How does an antibody grip a surface that is partly charged and partly greasy? The site here combines a helix rich in glutamate, strands bearing nonpolar side chains, and scattered arginines. Covering nonpolar groups releases ordered water, but covering a charge is costly unless the binder supplies a partner.

The target is a PB1 domain-containing protein from the moth family Noctuidae: MPTQLVNQDNHQNDVRVKTVYNGDVMITYINHNINFEEFTQEMVAICRFMPDQVFTMKWVDEEGDPCTISTQLELDEALRLYEINRDSELTVHGVGTAAPQDGAANFHPN

The starting binder is an antibody Fv: VH: QVQLVQSGAEVKKPGSSVKVSCKASGYGSDILLINWVRQAPGQGLEWMGRVFIENGGTDYAEKFKKRVTITADKSTSTAYMELSSLRSEDTAVYYCARAVLFSPGGSYWGQGTLVTVSS VL: EIVLTQSPDFQSVTPKEKVTITCSANSALLVMYWYQQKPDQSPKLWVHGTSSLASGVPSRFSGSGSGTDFTLTINSLEAEDAATYYCHHFNPVSWTFGGGTKVEIK

Structure prediction before any mutation:
Amino acid sequence: MPTQLVNQDNHQNDVRVKTVYNGDVMITYINHNINFEEFTQEMVAICRFMPDQVFTMKWVDEEGDPCTISTQLELDEALRLYEINRDSELTVHGVGTAAPQDGAANFHPN
Amino acid sequence: QVQLVQSGAEVKKPGSSVKVSCKASGYGSDILLINWVRQAPGQGLEWMGRVFIENGGTDYAEKFKKRVTITADKSTSTAYMELSSLRSEDTAVYYCARAVLFSPGGSYWGQGTLVTVSS
Amino acid sequence: EIVLTQSPDFQSVTPKEKVTITCSANSALLVMYWYQQKPDQSPKLWVHGTSSLASGVPSRFSGSGSGTDFTLTINSLEAEDAATYYCHHFNPVSWTFGGGTKVEIK
């Protein structure tokens, strides 16, 4: 790749994310090399998840199936497919829980 | 890239209001999440609130909630911050800043707008 | 609400010596961000994701930490590093900054 690709290098490193949660749609950009902890932190801010709220992020694949983003590997796979499919944006659904009963009951001491 | 350009410095009397603009330009400027932060002379950074350009949705810091109105005009990619009932302690540089959603090397802050409140 | 306490408030350091800035949070955080600000300038993102340097930041800077304790280090201070450094976090939407650490050349 030439070192002087005006705008294209910047655009290829940024992923346009459409986040859908609770009736709202938010458009943001993330770096393709985002780590999962940063991604999680930004989604908390975008969706306004409360500190004790259990939530899941999901995206929808080509077949219409919801795919979870809960690990670095799953985030990497979502971003890889975004690039391979030449998508114009990655659509992410925030799924706030049902609080309570399930996530909280299985706390890990670690 | 994205650039944030703010309106010019203002001198205001106590009790009045000020409205600072922040125009975003460049790739993706119509979809930004803009935060407002102020800095009094010799002091630290203080978050005031934010607005989504795309839909006008806002969140306010509790300290400013009753005196600040943050708005957006999607068609011009411009965010506005209006602070009312000005006091001398509101003298500060007011910044607009793009939310840091992984723009490494690309944190986008406006140049700042000095608002001076004096009799 | 998140509270970030930076230490020290001020350092005057001989060139080429190490600078250590700490940021302590009142609760465990997933990540920390650091900004550099020079007089009459807007803050610039310096470190993101706790340890990732923003574009153009010299490799003499490093960020580290986890839980409640985070550190920004300058291994060998250069004159252009004289600035105020702020740690930063947000949760859920509110931005919080540390009180800042002003670094000067002795």

All structures and binding changes here are computed predictions, not laboratory measurements. Binder residues are marked HC (heavy chain) or LC (light chain), numbered sequentially along each; unmarked residues belong to the target. Each candidate is made from and compared with the current lead, initially the starting binder.

## Candidate 1: HC 30

Problem: HC Asp30, in CDR-H1, makes no steady target contact. What does asparagine in its place do to predicted affinity?

Solution: It leaves it about the same, and is not kept. Asparagine finds no partner either, so the charge probably matters little in this pose.

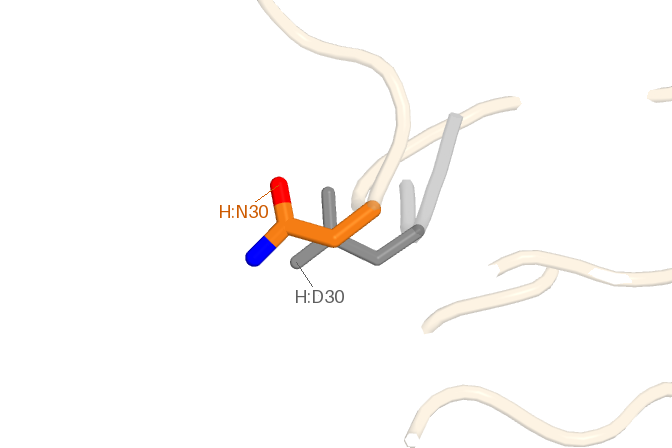
Asparagine in place of HC Asp30, with no target residue near enough to draw; close-ups show old side chains gray, new ones orange and target residues blue. In every panel, a dashed line is a polar contact in that particular model; a bond that most other predictions lack is treated as absent in the text.

## Candidate 2: HC 101 and 102

Problem: In CDR-H3, HC Leu101 rests against Glu42 and HC Phe102 against Ile30. How do glutamate and leucine in their respective places look for binding?

Solution: Very poor; predicted binding deteriorates sharply, and both are dropped. No reliable pose emerges. An acid beside Glu42 may be repelled, and leucine offers less surface than phenylalanine, but their effects cannot be separated.

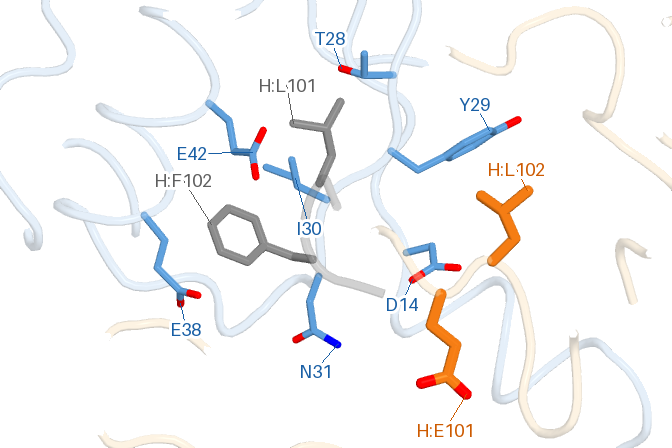
HC Glu101 and HC Leu102 overlaid on the earlier pose, near Tyr29, Ile30, Glu38 and Glu42.

## Candidate 3: LC 90

Problem: LC Phe90, in CDR-L3, lies against Gln41, Glu42 and Ala45, its backbone hydrogen-bonding to Gln41. Does tyrosine in its place make a better or a worse binder?

Solution: Neither; the prediction stays comparable, so phenylalanine remains. Tyrosine adds a hydrogen bond to Glu42, but the pose shifts and HC Phe52 leaves Met26. Gains and losses may cancel.

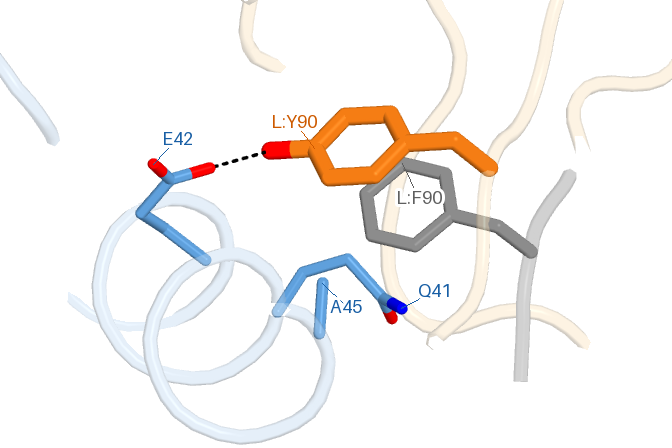
Tyrosine in place of LC Phe90, beside Gln41, Glu42 and Ala45.

## Candidate 4: HC 57

Problem: HC Gly57, in CDR-H2, has no lasting target contact. Is the binder predicted to bind better with isoleucine in its place?

Solution: Yes, better, and this becomes the current lead. Isoleucine only grazes Arg48, so contacts explain little. It may stiffen the loop or shelter arginine's hydrocarbon stem.

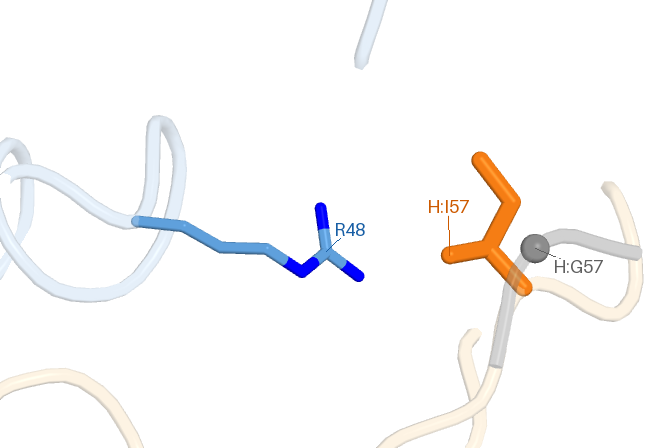
Isoleucine in place of HC Gly57, near Arg48.

## Candidate 5: LC 33

Problem: LC Tyr33, in CDR-L1, brushes Glu38 and Glu42. What does lysine in its place do to expected affinity?

Solution: It reduces it greatly, and tyrosine stays. Despite the nearby acids, the model finds no dependable pose. The ring may support neighbouring loops in a way a flexible, charged chain cannot.

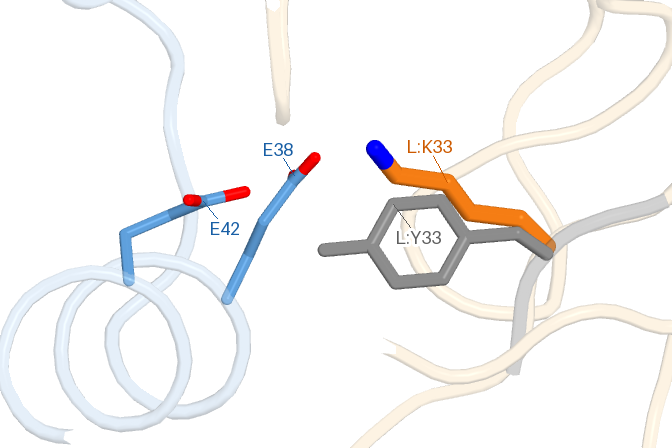
Lysine in place of LC Tyr33, overlaid on the earlier pose near Glu38 and Glu42.

## Candidate 6: LC 48

Problem: LC His48, a framework residue, hydrogen-bonds to Glu38. How does arginine in its place look for binding?

Solution: Unremarkable, with predicted binding essentially unchanged, so histidine stays. Arginine forms a salt bridge with Glu38 and touches Asn31. Replacing one polar link with another may gain little once the cost of shedding water is paid.

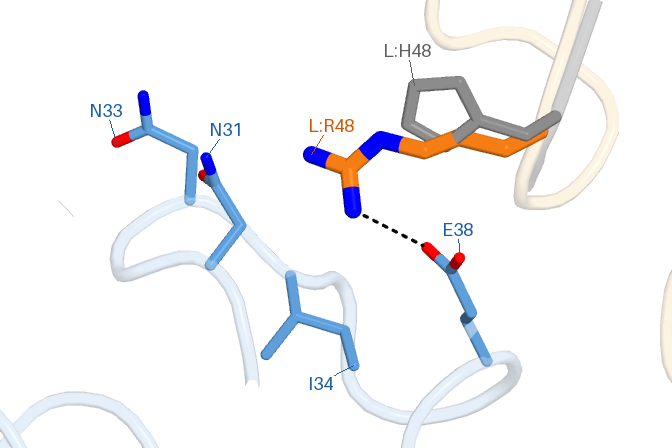
Arginine in place of LC His48, with Asn31, Asn33, Ile34 and Glu38.

## Candidate 7: HC 57

Problem: HC Ile57 sits at the fringe of Arg48. Does glutamate in its place make a better or a worse binder?

Solution: A worse one, by prediction, and isoleucine remains. Glutamate also just skims Arg48, forming no salt bridge, while HC Phe52 trades Met26 for Arg48. With HC Asp59 already pairing with that arginine, a nonpolar neighbour may serve better than another acid.

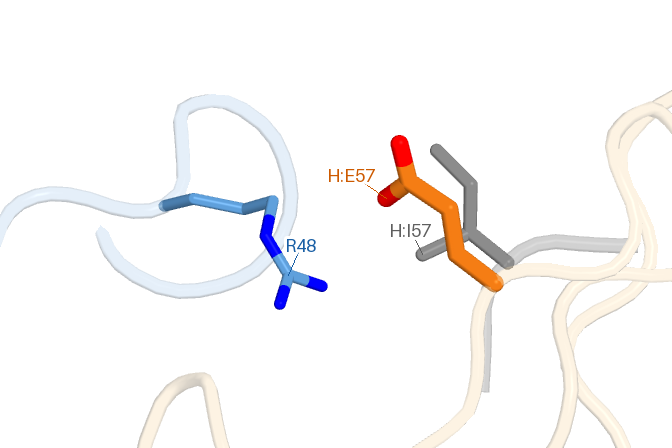
Glutamate in place of HC Ile57 near Arg48, with the old binder overlaid on the new pose.

## Candidate 8: LC 92

Problem: LC Pro92, in CDR-L3, leans on Arg48. Is modelled binding better with alanine in its place?

Solution: Yes, and the candidate becomes the current lead. Alanine keeps Arg48 and adds Val44. As the pose shifts, LC Val93 exchanges Ala45 for Met50, and the backbone of LC Gly49 hydrogen-bonds to Asn35. Removing proline's ring plausibly lets the loop settle against the helix end.

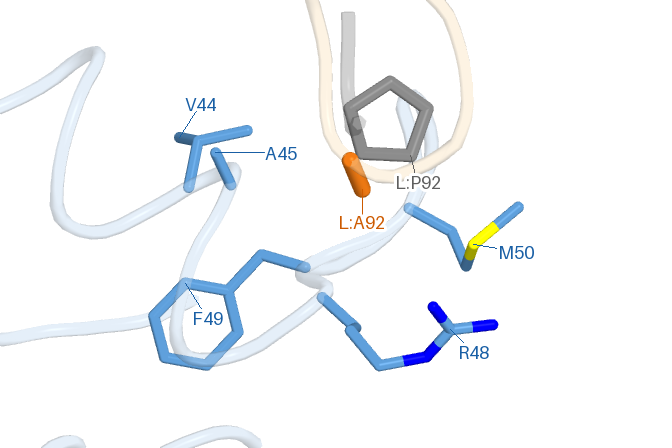
Alanine in place of LC Pro92, with Val44, Ala45, Arg48 and Met50.

## Candidate 9: LC 30

Problem: LC Leu30, in CDR-L1, contacts Glu37 and Thr40. What does asparagine in its place do to computed affinity?

Solution: It leaves it roughly where it was, and leucine stays. A new hydrogen bond to Gln41 apparently offsets the lost packing.

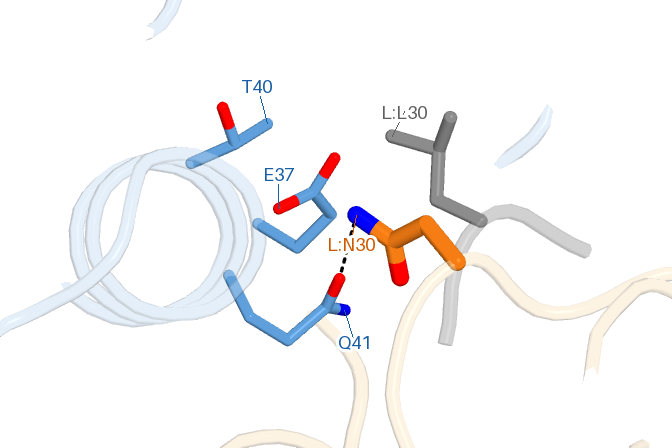
Asparagine in place of LC Leu30, with Glu37, Thr40 and Gln41.

## Candidate 10: HC 32 and 104

Problem: HC Leu32, in CDR-H1, lacks a steady contact, and HC Pro104, in CDR-H3, grazes Asp14. How do asparagine and serine in their respective places look for binding?

Solution: Promising; predicted binding improves, and both enter the current lead. HC Asn32 meets Met26 and forms a backbone-to-backbone hydrogen bond with Ile27, while HC Ser104 skims Gln8, Asp9 and His11. In the shifted pose, HC Tyr27 hydrogen-bonds to Asp14 and HC Asp30 forms a salt bridge with Arg16. Closer seating of CDR-H1 along the strands probably helps, though neither mutation can be credited alone.

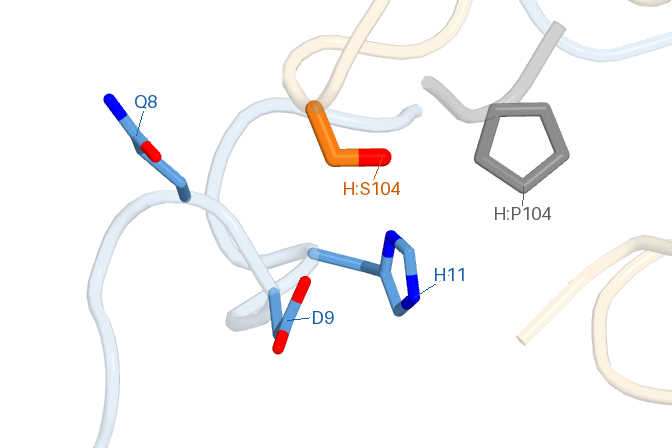
Serine in place of HC Pro104 near Gln8, Asp9 and His11, with the old binder overlaid on the new pose.

## Candidate 11: HC 30 and 100

Problem: HC Asp30 now pairs with Arg16, touches Ile27 and hydrogen-bonds to Tyr29, which HC Val100 of CDR-H3 brushes. Does asparagine in place of HC Asp30, with glycine in place of HC Val100, make a better or a worse binder?

Solution: A worse binder is predicted, and neither is kept. Asparagine retains only packing against Tyr29, glycine grazes Glu42, and HC Tyr27 loses Asp14 and Tyr29. The missing salt bridge may contribute, as may a looser CDR-H3.

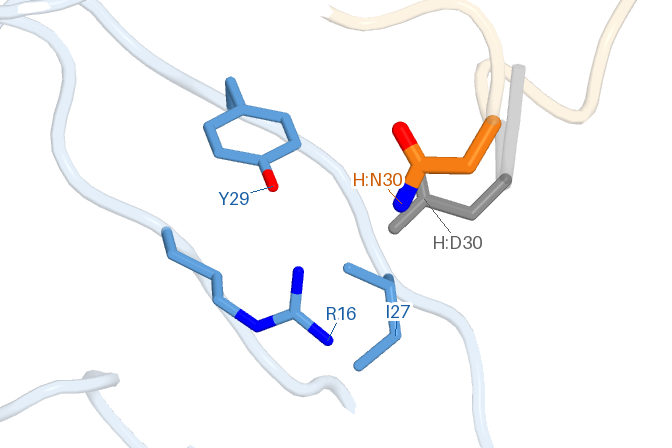
Asparagine in place of HC Asp30, with Arg16, Ile27 and Tyr29.

## Candidate 12: LC 30 and 92

Problem: LC Leu30 lies against Glu37, Thr40 and now Phe107; LC Ala92 meets Arg48. Is binding expected to be better with histidine and glycine in their respective places?

Solution: No, far worse, so both are discarded. Histidine keeps only Glu37, and glycine scarcely reaches Val44 and Ala45. The pose moves, and HC Tyr27 loses Asp14 and Tyr29. Thinner packing at both positions may unsettle the whole interface.

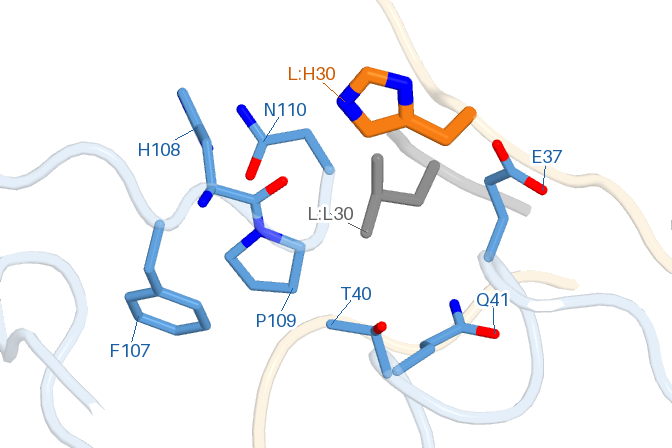
Histidine in place of LC Leu30, with Glu37, Thr40, Gln41 and Phe107.

## Candidate 13: HC 30

Problem: HC Asp30 still engages Arg16, Ile27 and Tyr29. What does asparagine in its place, with no other mutation, do to predicted affinity?

Solution: It reduces it, and aspartate stays. Asparagine touches Tyr29 and hydrogen-bonds to Asp14, but the salt bridge disappears and HC Tyr27 leaves His11 and Asp14 as the pose shifts. This mutation was neutral in the starting binder; the charge seems to matter once it has a partner.

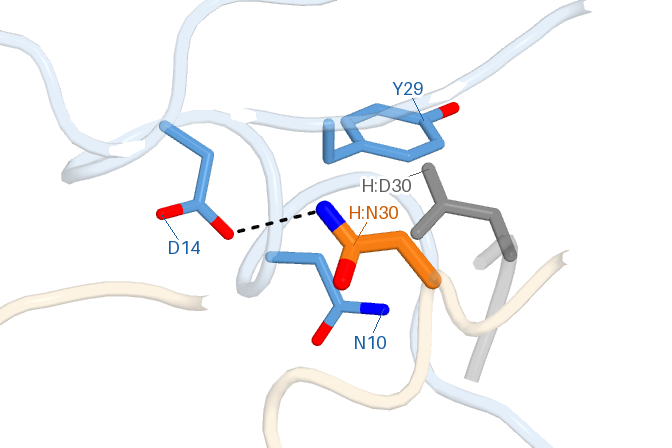
Asparagine in place of HC Asp30 near Asn10, Asp14 and Tyr29, with the old binder overlaid on the new pose.

## Candidate 14: HC 30 and LC 95

Problem: Unlike HC Asp30 with its bridge to Arg16, LC Trp95 in CDR-L3 has no steady target contact. How does asparagine in place of HC Asp30, with serine in place of LC Trp95, look for binding?

Solution: Poor; modelled binding deteriorates, and the current lead stands. Asparagine merely brushes Ile27, serine finds no partner, and HC Tyr27 again loses Asp14. Losing the aspartate could suffice, so serine's effect is uncertain.

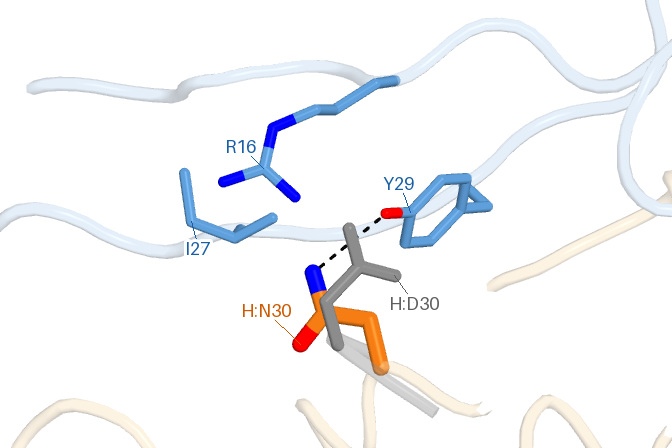
Asparagine in place of HC Asp30 near Arg16, Ile27 and Tyr29, with the old binder overlaid on the new pose.

## Candidate 15: LC 52

Problem: LC Ser52, in CDR-L2, holds no steady contact with the target. Does asparagine in its place make a better or a worse binder?

Solution: Neither; predicted binding is comparable, and serine remains. Asparagine reaches toward Asn33, Asn35 and Glu38, probably too lightly to matter.

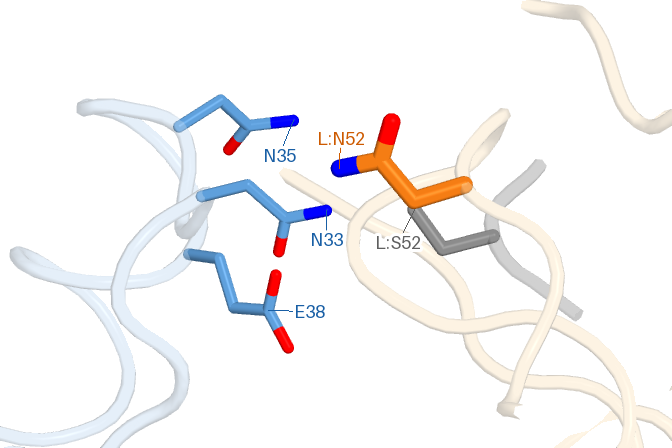
Asparagine in place of LC Ser52, near Asn33, Asn35 and Glu38.

## Candidate 16: HC 27 and LC 30

Problem: HC Tyr27 contacts His11, Asp14 and Tyr29, hydrogen-bonding to Asp14; LC Leu30 contacts Glu37, Thr40 and Phe107. Is predicted binding better with isoleucine in place of each?

Solution: No, worse, and neither is retained. HC Ile27 only grazes His11, LC Ile30 loses Phe107, and the backbone bond between HC Asn32 and Ile27 disappears. Isoleucine lacks tyrosine's reach and hydroxyl, a plausible cause, though either mutation could contribute.

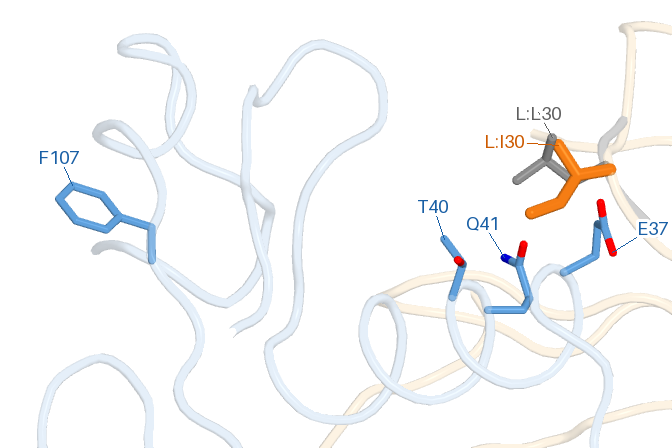
Isoleucine in place of LC Leu30, with Glu37, Thr40, Gln41 and Phe107.

## Candidate 17: HC 52 and LC 92

Problem: HC Phe52, in CDR-H2, spans Met26, Ile46 and Arg48, and LC Ala92 also meets Arg48. What does isoleucine in place of each do to expected affinity?

Solution: It reduces it drastically, and both are dropped. No trustworthy pose remains to inspect. Losing the broad ring, crowding alanine's niche, or both could be responsible.

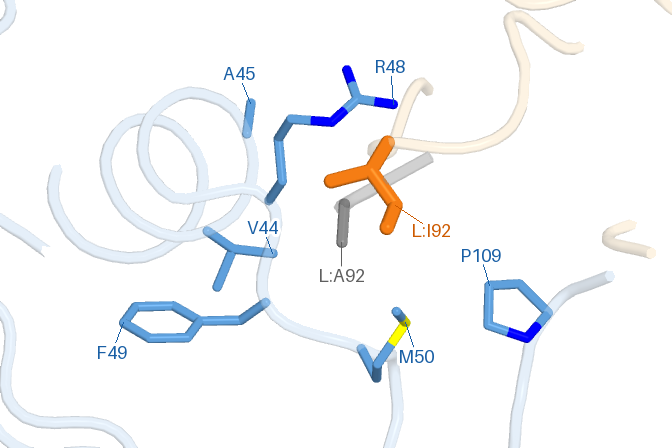
Isoleucine in place of LC Ala92, with Val44, Ala45, Arg48 and Met50.

## Candidate 18: HC 27 and 54

Problem: HC Tyr27 hydrogen-bonds to Asp14 and touches His11 and Tyr29, while HC Glu54, in CDR-H2, brushes Val25. How do phenylalanine and isoleucine in their respective places look for binding?

Solution: Poor; computed binding declines, and neither is kept. Phenylalanine makes no steady contact, and isoleucine just skims Val25 and Met26. The pose shifts, breaking the bonds from HC Asn32 to Ile27 and HC Ser103 to Asp14. Tyrosine's hydroxyl may anchor this region, but its removal is not tested alone.

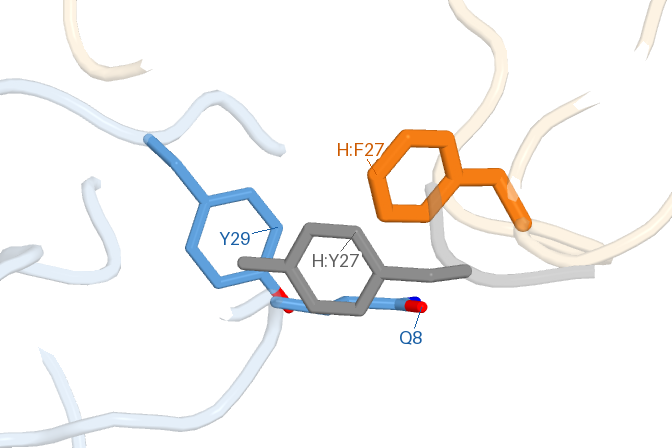
Phenylalanine in place of HC Tyr27 near Gln8 and Tyr29, with the old binder overlaid on the new pose.

## What this target wants

The best design is candidate 10, carrying HC Asn32, HC Ile57, HC Ser104 and LC Ala92. It is predicted to bind far better than the starting binder, with a confidently modelled interface.

Its sequence is: VH: QVQLVQSGAEVKKPGSSVKVSCKASGYGSDINLINWVRQAPGQGLEWMGRVFIENGITDYAEKFKKRVTITADKSTSTAYMELSSLRSEDTAVYYCARAVLFSSGGSYWGQGTLVTVSS VL: EIVLTQSPDFQSVTPKEKVTITCSANSALLVMYWYQQKPDQSPKLWVHGTSSLASGVPSRFSGSGSGTDFTLTINSLEAEDAATYYCHHFNAVSWTFGGGTKVEIK

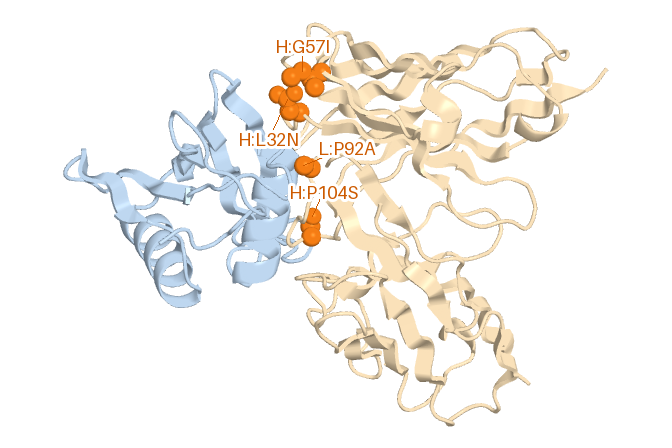
The whole final complex, with the target pale blue, the binder pale orange and side chains that differ from the start as orange spheres.

Along the strands, the predictions favor an acid at HC 30 to meet Arg16, and HC Asn32, adopted together with HC Ser104, lying backbone to backbone with Ile27. They appear also to favor tyrosine at HC 27 for Asp14 and aromatic rings at HC 52 and HC 102, although those positions are changed only in pairs.

Around Arg48, they favor nonpolar isoleucine at HC 57, beside the salt bridge from HC Asp59, and small alanine at LC 92. Along the helix, they favor keeping LC Tyr33, while accepting either phenylalanine or tyrosine at LC 90, histidine or arginine at LC 48, and leucine or asparagine at LC 30.

They argue against neutralizing HC Asp30 once it is paired, and against adding charge merely because an opposite charge lies nearby, as with lysine at LC 33 or glutamate at HC 57.